# Reading a Nanobody Interface on a Bacterial Mobilization Protein

## The target and its helical site

The target is a mobilization protein from bacteria, or possibly one domain of it. Proteins of this class help plasmids move between cells.

Target sequence: MDKNNQTAPNSPAPSGALRKTLAEKMLSLQRQKQKLAQKAAALNKEARKERTGQLIAWGILVEARYRNAAPEQRKRLISAAREFLKDRNLSRALAGFVRLDDEISQEKTSQEEAS

The binder is a nanobody, a single antibody domain that reaches its target mainly through three loops, CDR1, CDR2 and CDR3. Residues in both chains are numbered sequentially from the first one shown.

Starting nanobody: QVQLQESGGGLVQAGGSLRLSCAASGSTSIFVGMGWYRQAPGKEREFVAGITLLGRTNYADSVKGRFTISRDNAKNTVYLQMNSLKPEDTAVYYCAVGDGPTTALGLANGGDLDYWGQGTQVTVSS

Structure prediction before any mutation:
């Protein structure tokens, strides 16, 4: 094998062309890293948005179930909230169920008055 | 496993004031409805005041303007401030709490109250 002293024609000189080529490679790598970071951030934002939408949809389902449930089923939903929720989430859920009870009562009163 | 302890009863002259307290023990649960009921000798138990988790209140007509119900959710405690007491207010006062669906009106109509205290005597002398 040749003990190669070949300098590539017009290859990066140590000062000028090498620094130009190395600088171009470093800049390209930084751009790729920045684009990957931006894409990862965008995907994470979309994933959080989707998860939030799922929680809202499940909340709408629970509210509808509660409104249409018999009193015993409502009591079981309250008990499930106590079993699985804690702290602020439990307080919010219980306050929400009391709000629903008020709304159901108001709907019955409005229907009776319209009759 | 939930026990209710009333306190603050006693003997007071007409026109005086008392404050009843009822603390739940053996549970860290937040109750959705809490209320005060009373029973005078020879009479049936009657509703006095009720409060929901959202702070909506209802009072018996006989105590409106004189009694105030309040609750401290962090302590699982309900209070009854009784002002301008009358001899007709003489009774054993019971607290009750519930975990079922509730409204302030439902508490007045004997809502689904799961736990009852042993009662505290309030006596108002002439």
């Amino acid at each position: 094998m040749d003990k190669n002293n070949q300098t590539a024609p017009n290859s990066p000189a140590p000062s000028g062309a090498l620094r130009k080529t190395l600088a171009e490679k470093m800049l390209s790598l930084q751009r790729q890293k920045q684009k990957l970071a931006q894409k990862a951030a965008a995907l994470n934002k979309e994933a959080r948005k989707e998860r939030t939408g799922q929680l809202i949809a499940w909340g709408i389902l629970v509210e509808a179930r509660y409104r249409n449930a018999a009193p015993e089923q409502r009591k079981r939903l309250i008990s499930a909230a106590r079993e699985f929720l804690k702290d602020r989430n439990l307080s919010r859920a219980l306050a929400g169920f009391v709000r629903l009870d008020d709304e159901i009562s108001q709907e019955k009163t409005s229907q009776e008055e319209a009759s | 496993q939930v026990q209710l302890q009333e306190s603050g009863g006693g003997l007071v002259q007409a026109g005086g004031s008392l404050r009843l307290s009822c603390a739940a023990s053996g549970s860290t649960s937040i109750f959705v409805g809490m209320g005060w009921y009373r029973q005078a000798p020879g009479k049936e138990r009657e509703f006095v005041a009720g409060i929901t988790l959202l702070g909506r209140t209802n009072y018996a007509d006989s105590v409106k303007g004189r009694f105030t119900i309040s609750r401290d959710n962090a302590k699982n405690t309900v209070y009854l401030q009784m002002n301008s007491l009358k001899p007709e207010d003489t009774a054993v006062y019971y607290c009750a709490v519930g975990d079922g669906p509730t409204t302030a009106l439902g508490l007045a109509n004997g809502g689904d109250l799961d736990y009852w205290g042993q009662g505290t005597q309030v006596t108002v002398s002439s």

The site lies on helices and has three kinds of surface. L94, A95 and V98 form a greasy patch, with I78 as a second greasy spot. K75, R82 and R99 carry positive charge, while D101 and D102 carry negative charge. In the starting model, the binder's I30 and V32 (CDR1) and L53 and L54 (CDR2) covered the greasy patch, and CDR3 reached the charged residues and I78.

Structures and outcomes alike were computed, not measured, so every gain or loss below is a prediction.

## CDR3 beside K75 and I78

The first round tested D114->N, near the end of CDR3. Predicted affinity held steady, and the current lead stayed as it was. D114 had formed a salt bridge with the target's K75; N114, which has no charge, made only marginal contact with it. The binder's D112 also paired with K75, which may be why the loss cost so little.

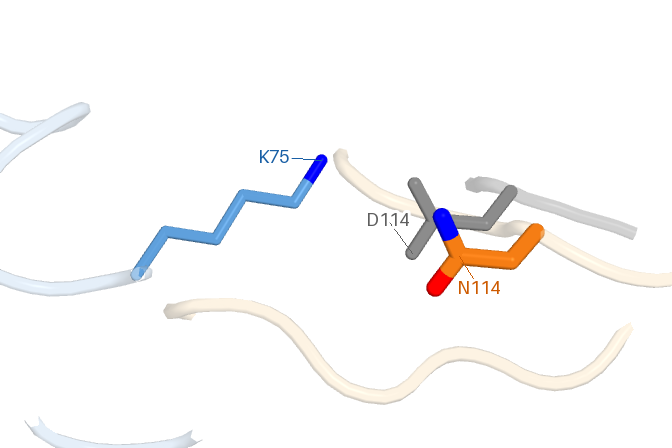
Close-up of D114->N beside the target's K75, with the old side chain in gray, the new one in orange and the target in blue. Here and below, any dashes link polar atoms that lie close in one sampled model; the discussion ignores those that don't recur across predictions.

The next round took G100->A, in the same loop. Predicted affinity fell, and the mutation was not carried forward. G100 had made only slight contact with K75 and I78. The model gave no reliable placement for A100, so contacts cannot explain the drop. One inference is that this tight spot has little room for even a methyl group.

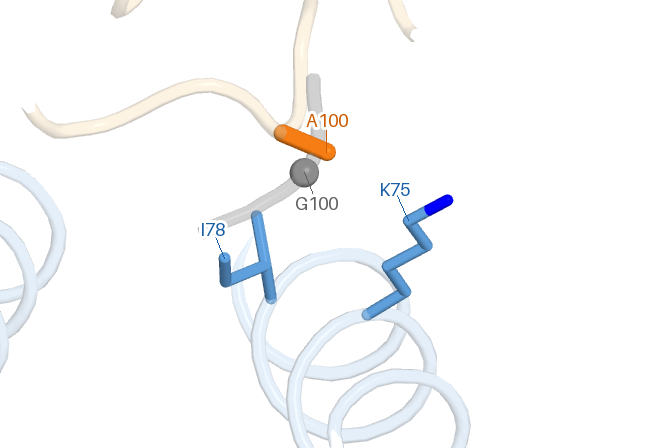
Close-up of G100->A, with the target's K75 and I78.

## CDR3 against R82

One position earlier, the mutation was D99->L. Predicted affinity rose by a large margin, and L99 became part of the current lead. D99 had formed a salt bridge with the target's R82. L99 gave that up, but its backbone hydrogen-bonded to R82 and its side chain rested against the same residue. The separate salt bridge between D114 and K75 also disappeared. Arginine has a long hydrocarbon stretch below its charge, and leucine may suit that stretch better than aspartate did.

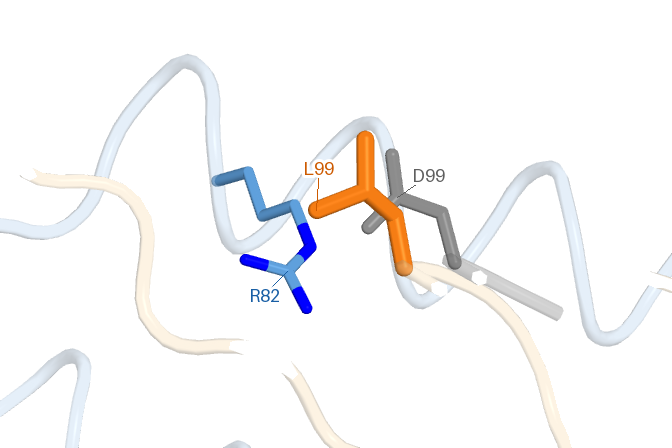
Close-up of D99->L against the target's R82.

The same position was then changed by L99->R. The modelled interface deteriorated sharply, and the current lead kept L99. R99 still made the backbone hydrogen bond and still lay against R82, but it brought a second positive charge close to the first. Repulsion between like charges is the likely reason.

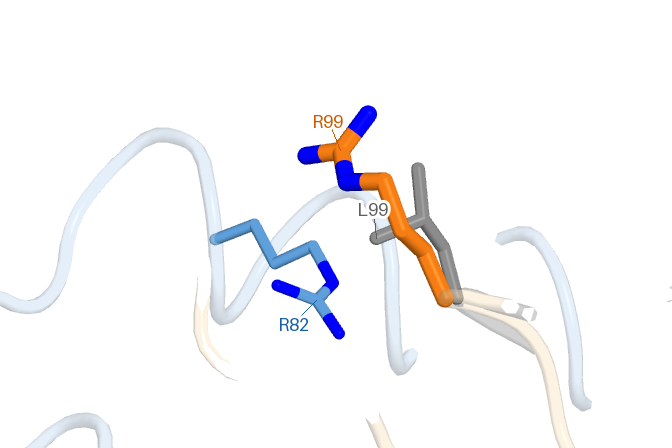
Close-up of L99->R against the target's R82.

## Position 100 again

Here the mutation was G100->Q. Predicted affinity fell steeply, and G100 stayed. In the current lead this glycine only grazed the target's I78, and Q100 had no dependable modelled position. The result fits the idea that a side chain is hard to accommodate here, though the contacts do not prove it.

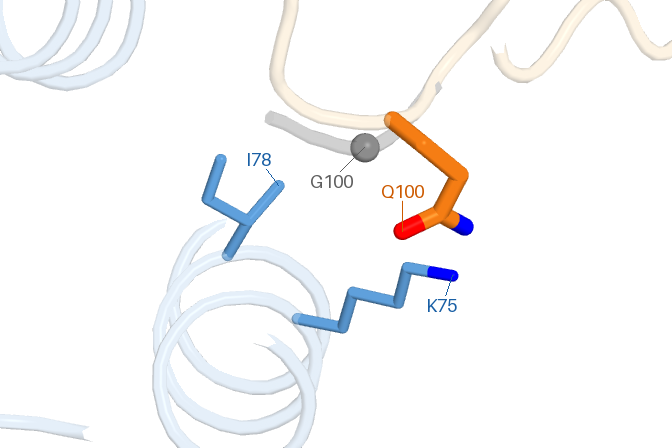
Close-up of G100->Q, with the target's K75 and I78.

The following round tried G100->L, a greasy side chain in place of a polar one. The modelled interface was again far worse, and the current lead was unchanged. L100 could not be placed with confidence either. With I78 nearby, a greasy residue might have seemed promising, so size looks like a better explanation than polarity.

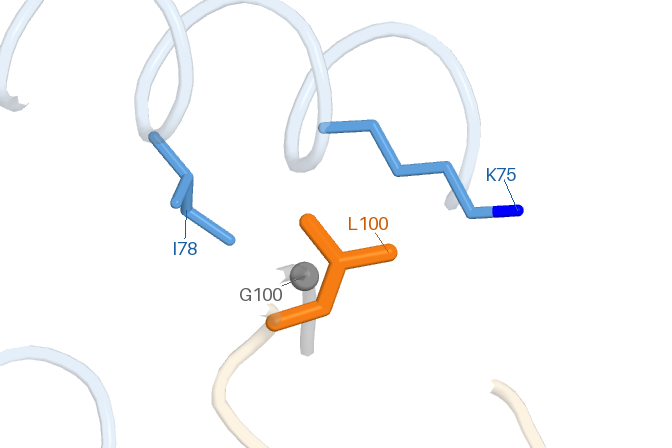
Close-up of G100->L, with the target's K75 and I78.

## CDR2 and CDR3 changed together

This round combined L54->N + L99->V + G110->R + D112->S. Predicted affinity fell, and none of the four was kept. L54 had covered the target's A95, V98 and R99. N54 hydrogen-bonded through its side chain to the backbone of A95, but lost contact with R99. V99 kept the listed contacts with R82, R110 found no steady partner, and S112 lost the salt bridge with K75. Less greasy surface at positions 54 and 99 may have contributed, but the round cannot separate the four effects.

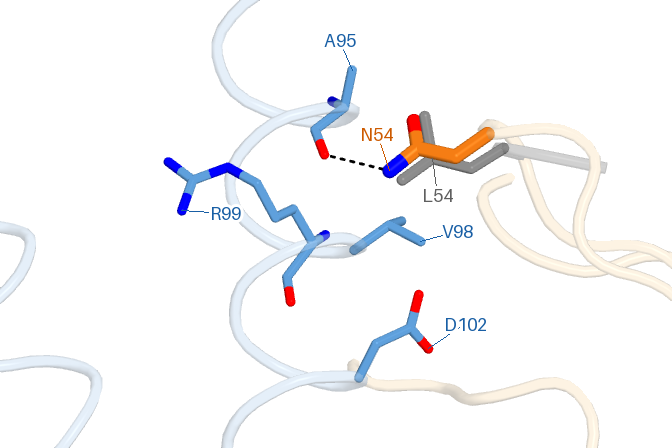
Close-up of L54->N, with the target's A95, V98, R99 and D102.

Next came L99->W + P101->Y + T103->G + D112->Q, all in CDR3. The modelled interface deteriorated badly, and the current lead stood. Before the change, L99 engaged R82, P101 lay against R74, K75 and I78, T103 touched D101, and D112 paired with K75. None of the replacements had a trustworthy position. Two bulky aromatics may have been hard to fit, but no single mutation can be blamed.

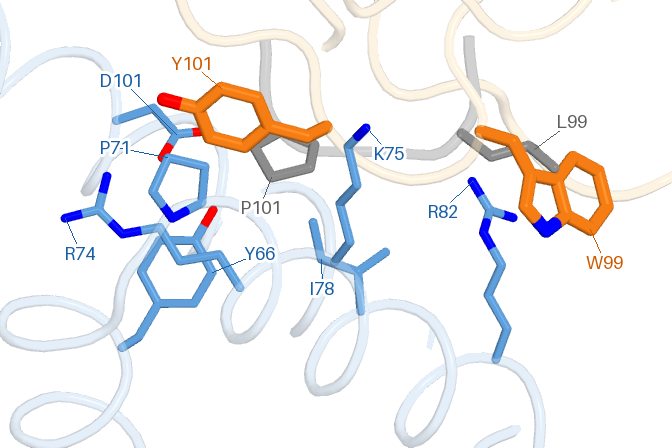
Close-up of L99->W and P101->Y, with the target's Y66, P71, R74, K75, I78, R82 and D101.

## Position 99 on its own

The mutation was L99->F. Predicted affinity dropped by a large margin, and L99 remained. F99 kept both the backbone hydrogen bond to R82 and the contact with its side chain, so the listed contacts do not explain the result. Perhaps the wide, flat ring fits less well than leucine's compact branch.

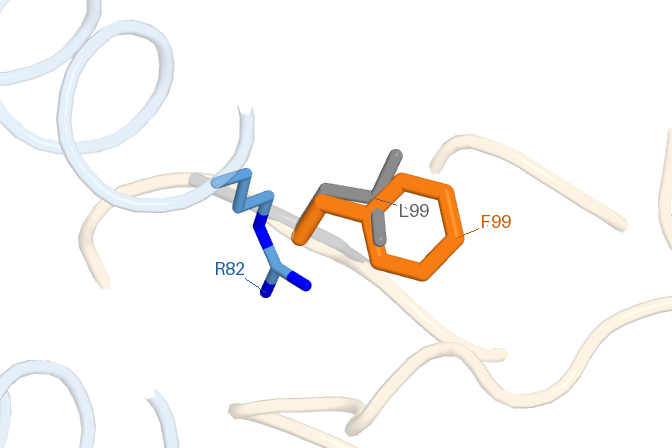
Close-up of L99->F against the target's R82.

## All three loops

This round joined V32->A + L54->R + L99->V + T102->S. Predicted affinity fell far below that of the current lead, which was retained. V32 had covered L94 and V98, L54 had covered A95, V98 and R99, L99 had engaged R82, and the backbone of T102 had hydrogen-bonded to D101. The replacements had no reliable modelled contacts. Placing a positive charge at position 54, near the target's R99, is one plausible problem among several.

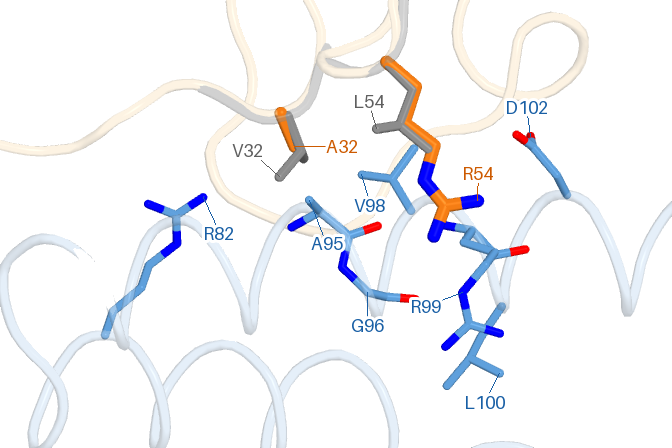
Close-up of V32->A and L54->R laid onto the earlier design's pose, with the target's R82, A95, G96, V98, R99, L100 and D102.

The next set was L54->V + L99->H + T102->V + T103->I. The modelled interface was much worse, and nothing was carried forward. These positions had met the greasy patch, R82 and D101, but the new side chains could not be placed confidently. Greasy residues at 102 and 103 offer little to a charged D101, though that is only one possible factor.

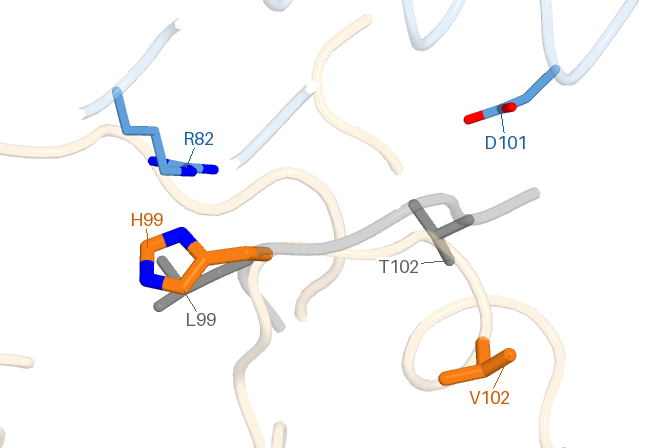
Close-up of L99->H and T102->V laid onto the earlier design's pose, with the target's R82 and D101.

Then came I30->W + L54->Q + L99->P + P101->I. Again predicted affinity fell heavily, and the current lead held. I30 had hydrogen-bonded to R82 through its backbone and covered L90, S91 and L94; the other three had their familiar contacts. No replacement had a dependable position. Adding one proline and removing another may have disturbed the loop's shape, but the effects cannot be separated.

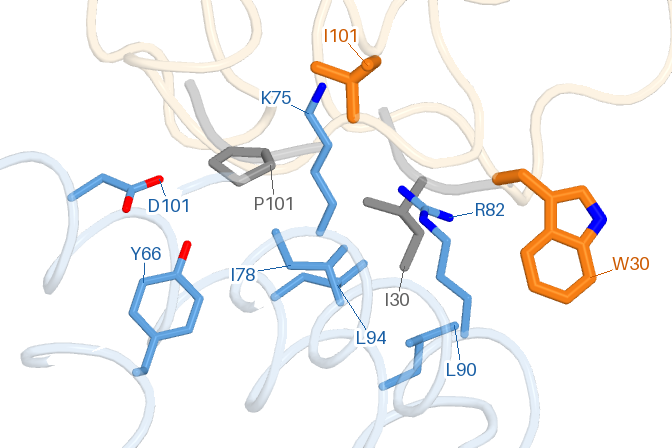
Close-up of I30->W and P101->I, with the target's Y66, K75, I78, R82, L90, L94 and D101.

## The polar edge near D102 and T109

This round combined V32->T + T52->N + T103->S + L105->R. Predicted affinity rose, and all four entered the current lead. T32 kept contact with V98 but lost L94, while S103 still touched D101. N52 gained a hydrogen bond to D102 and fuller contact with V98. R105, where leucine had no steady partner, now hydrogen-bonded to T109, and the backbone of A104 gained a hydrogen bond to D102. The new polar contacts probably helped, but the credit belongs to the set.

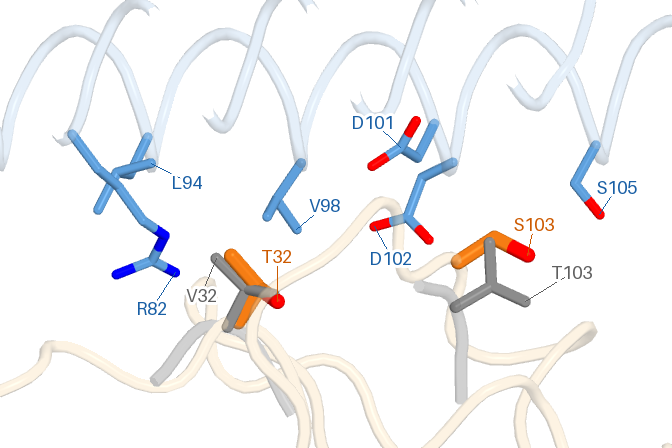
Close-up of V32->T and T103->S, with the target's R82, L94, V98, D101, D102 and S105.

From that lead, the mutations were T32->D + L54->F + S103->Y + D112->F. The modelled interface deteriorated greatly, and all four were dropped. The replaced residues had touched V98, the A95–R99 stretch, D101 and K75 respectively, and the new ones had no reliable placement. Three large aromatics may have crowded the interface, though D32 could also have contributed.

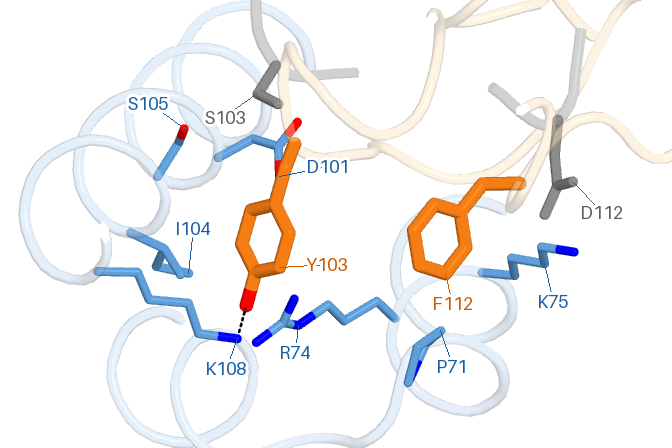
Close-up of S103->Y and D112->F, with the target's P71, R74, K75, D101, I104, S105 and K108.

## The K75 salt bridge

The mutation was D112->N. Predicted affinity was essentially unchanged, and the current lead kept D112. The salt bridge with K75 vanished, and N112 made no steady contact in its place. The charge pair therefore seems to have added little to the prediction.

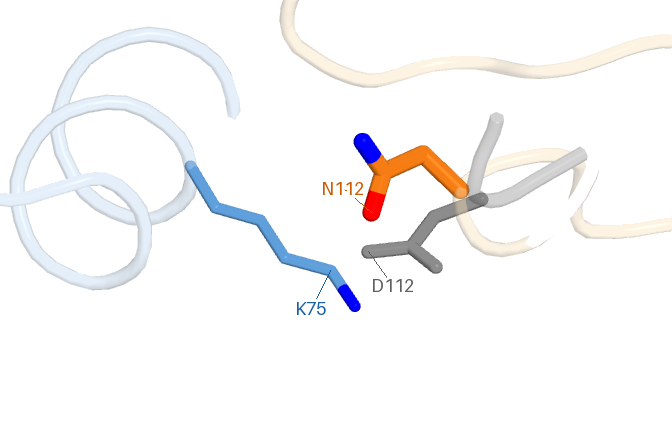
Close-up of D112->N beside the target's K75.

## The resulting complex

The best design carried D99->L + V32->T + T52->N + T103->S + L105->R. Its predicted affinity was far above the starting design's, with moderate confidence in the modelled interface.

Final nanobody: QVQLQESGGGLVQAGGSLRLSCAASGSTSIFTGMGWYRQAPGKEREFVAGINLLGRTNYADSVKGRFTISRDNAKNTVYLQMNSLKPEDTAVYYCAVGLGPTSARGLANGGDLDYWGQGTQVTVSS

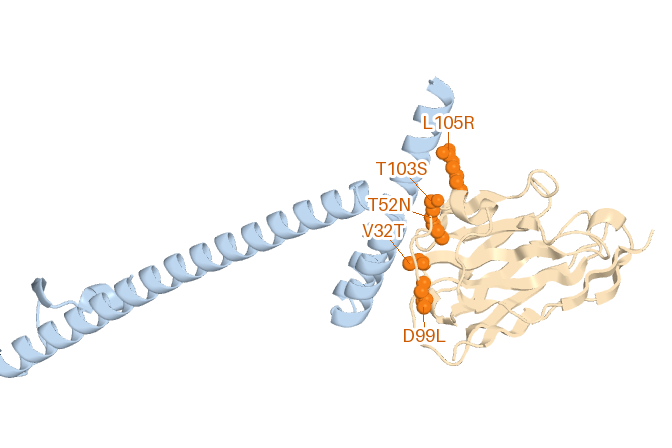
The whole final complex, with the target in pale blue, the binder in pale orange and the side chains that differ from the start as orange spheres.

## What this target wants from a binder

The predictions favor a greasy core with polar contacts at its edge. I30, L53 and L54 cover the patch around L94, A95 and V98. Replacements for I30 and L54 appeared only in losing combinations, so keeping them is sensible but not proven necessary. Position 32 accepted threonine within a successful set.

Position 99 gives the clearest lesson. Leucine against R82 was strongly favored over aspartate, arginine and phenylalanine, each tested singly. Avoid a positive charge there, and do not assume that a larger greasy group will do better. Position 100 favors glycine: alanine, glutamine and leucine all lost on their own.

P101 sits against R74, K75 and I78, and its replacements lost only in mixed sets. Toward D101, D102 and T109, small or polar side chains look suitable: serine at 103, asparagine at 52 and arginine at 105, though these were credited only as a group. Salt bridges to K75 from 112 or 114 appear optional, since asparagine at either position left predicted affinity about level.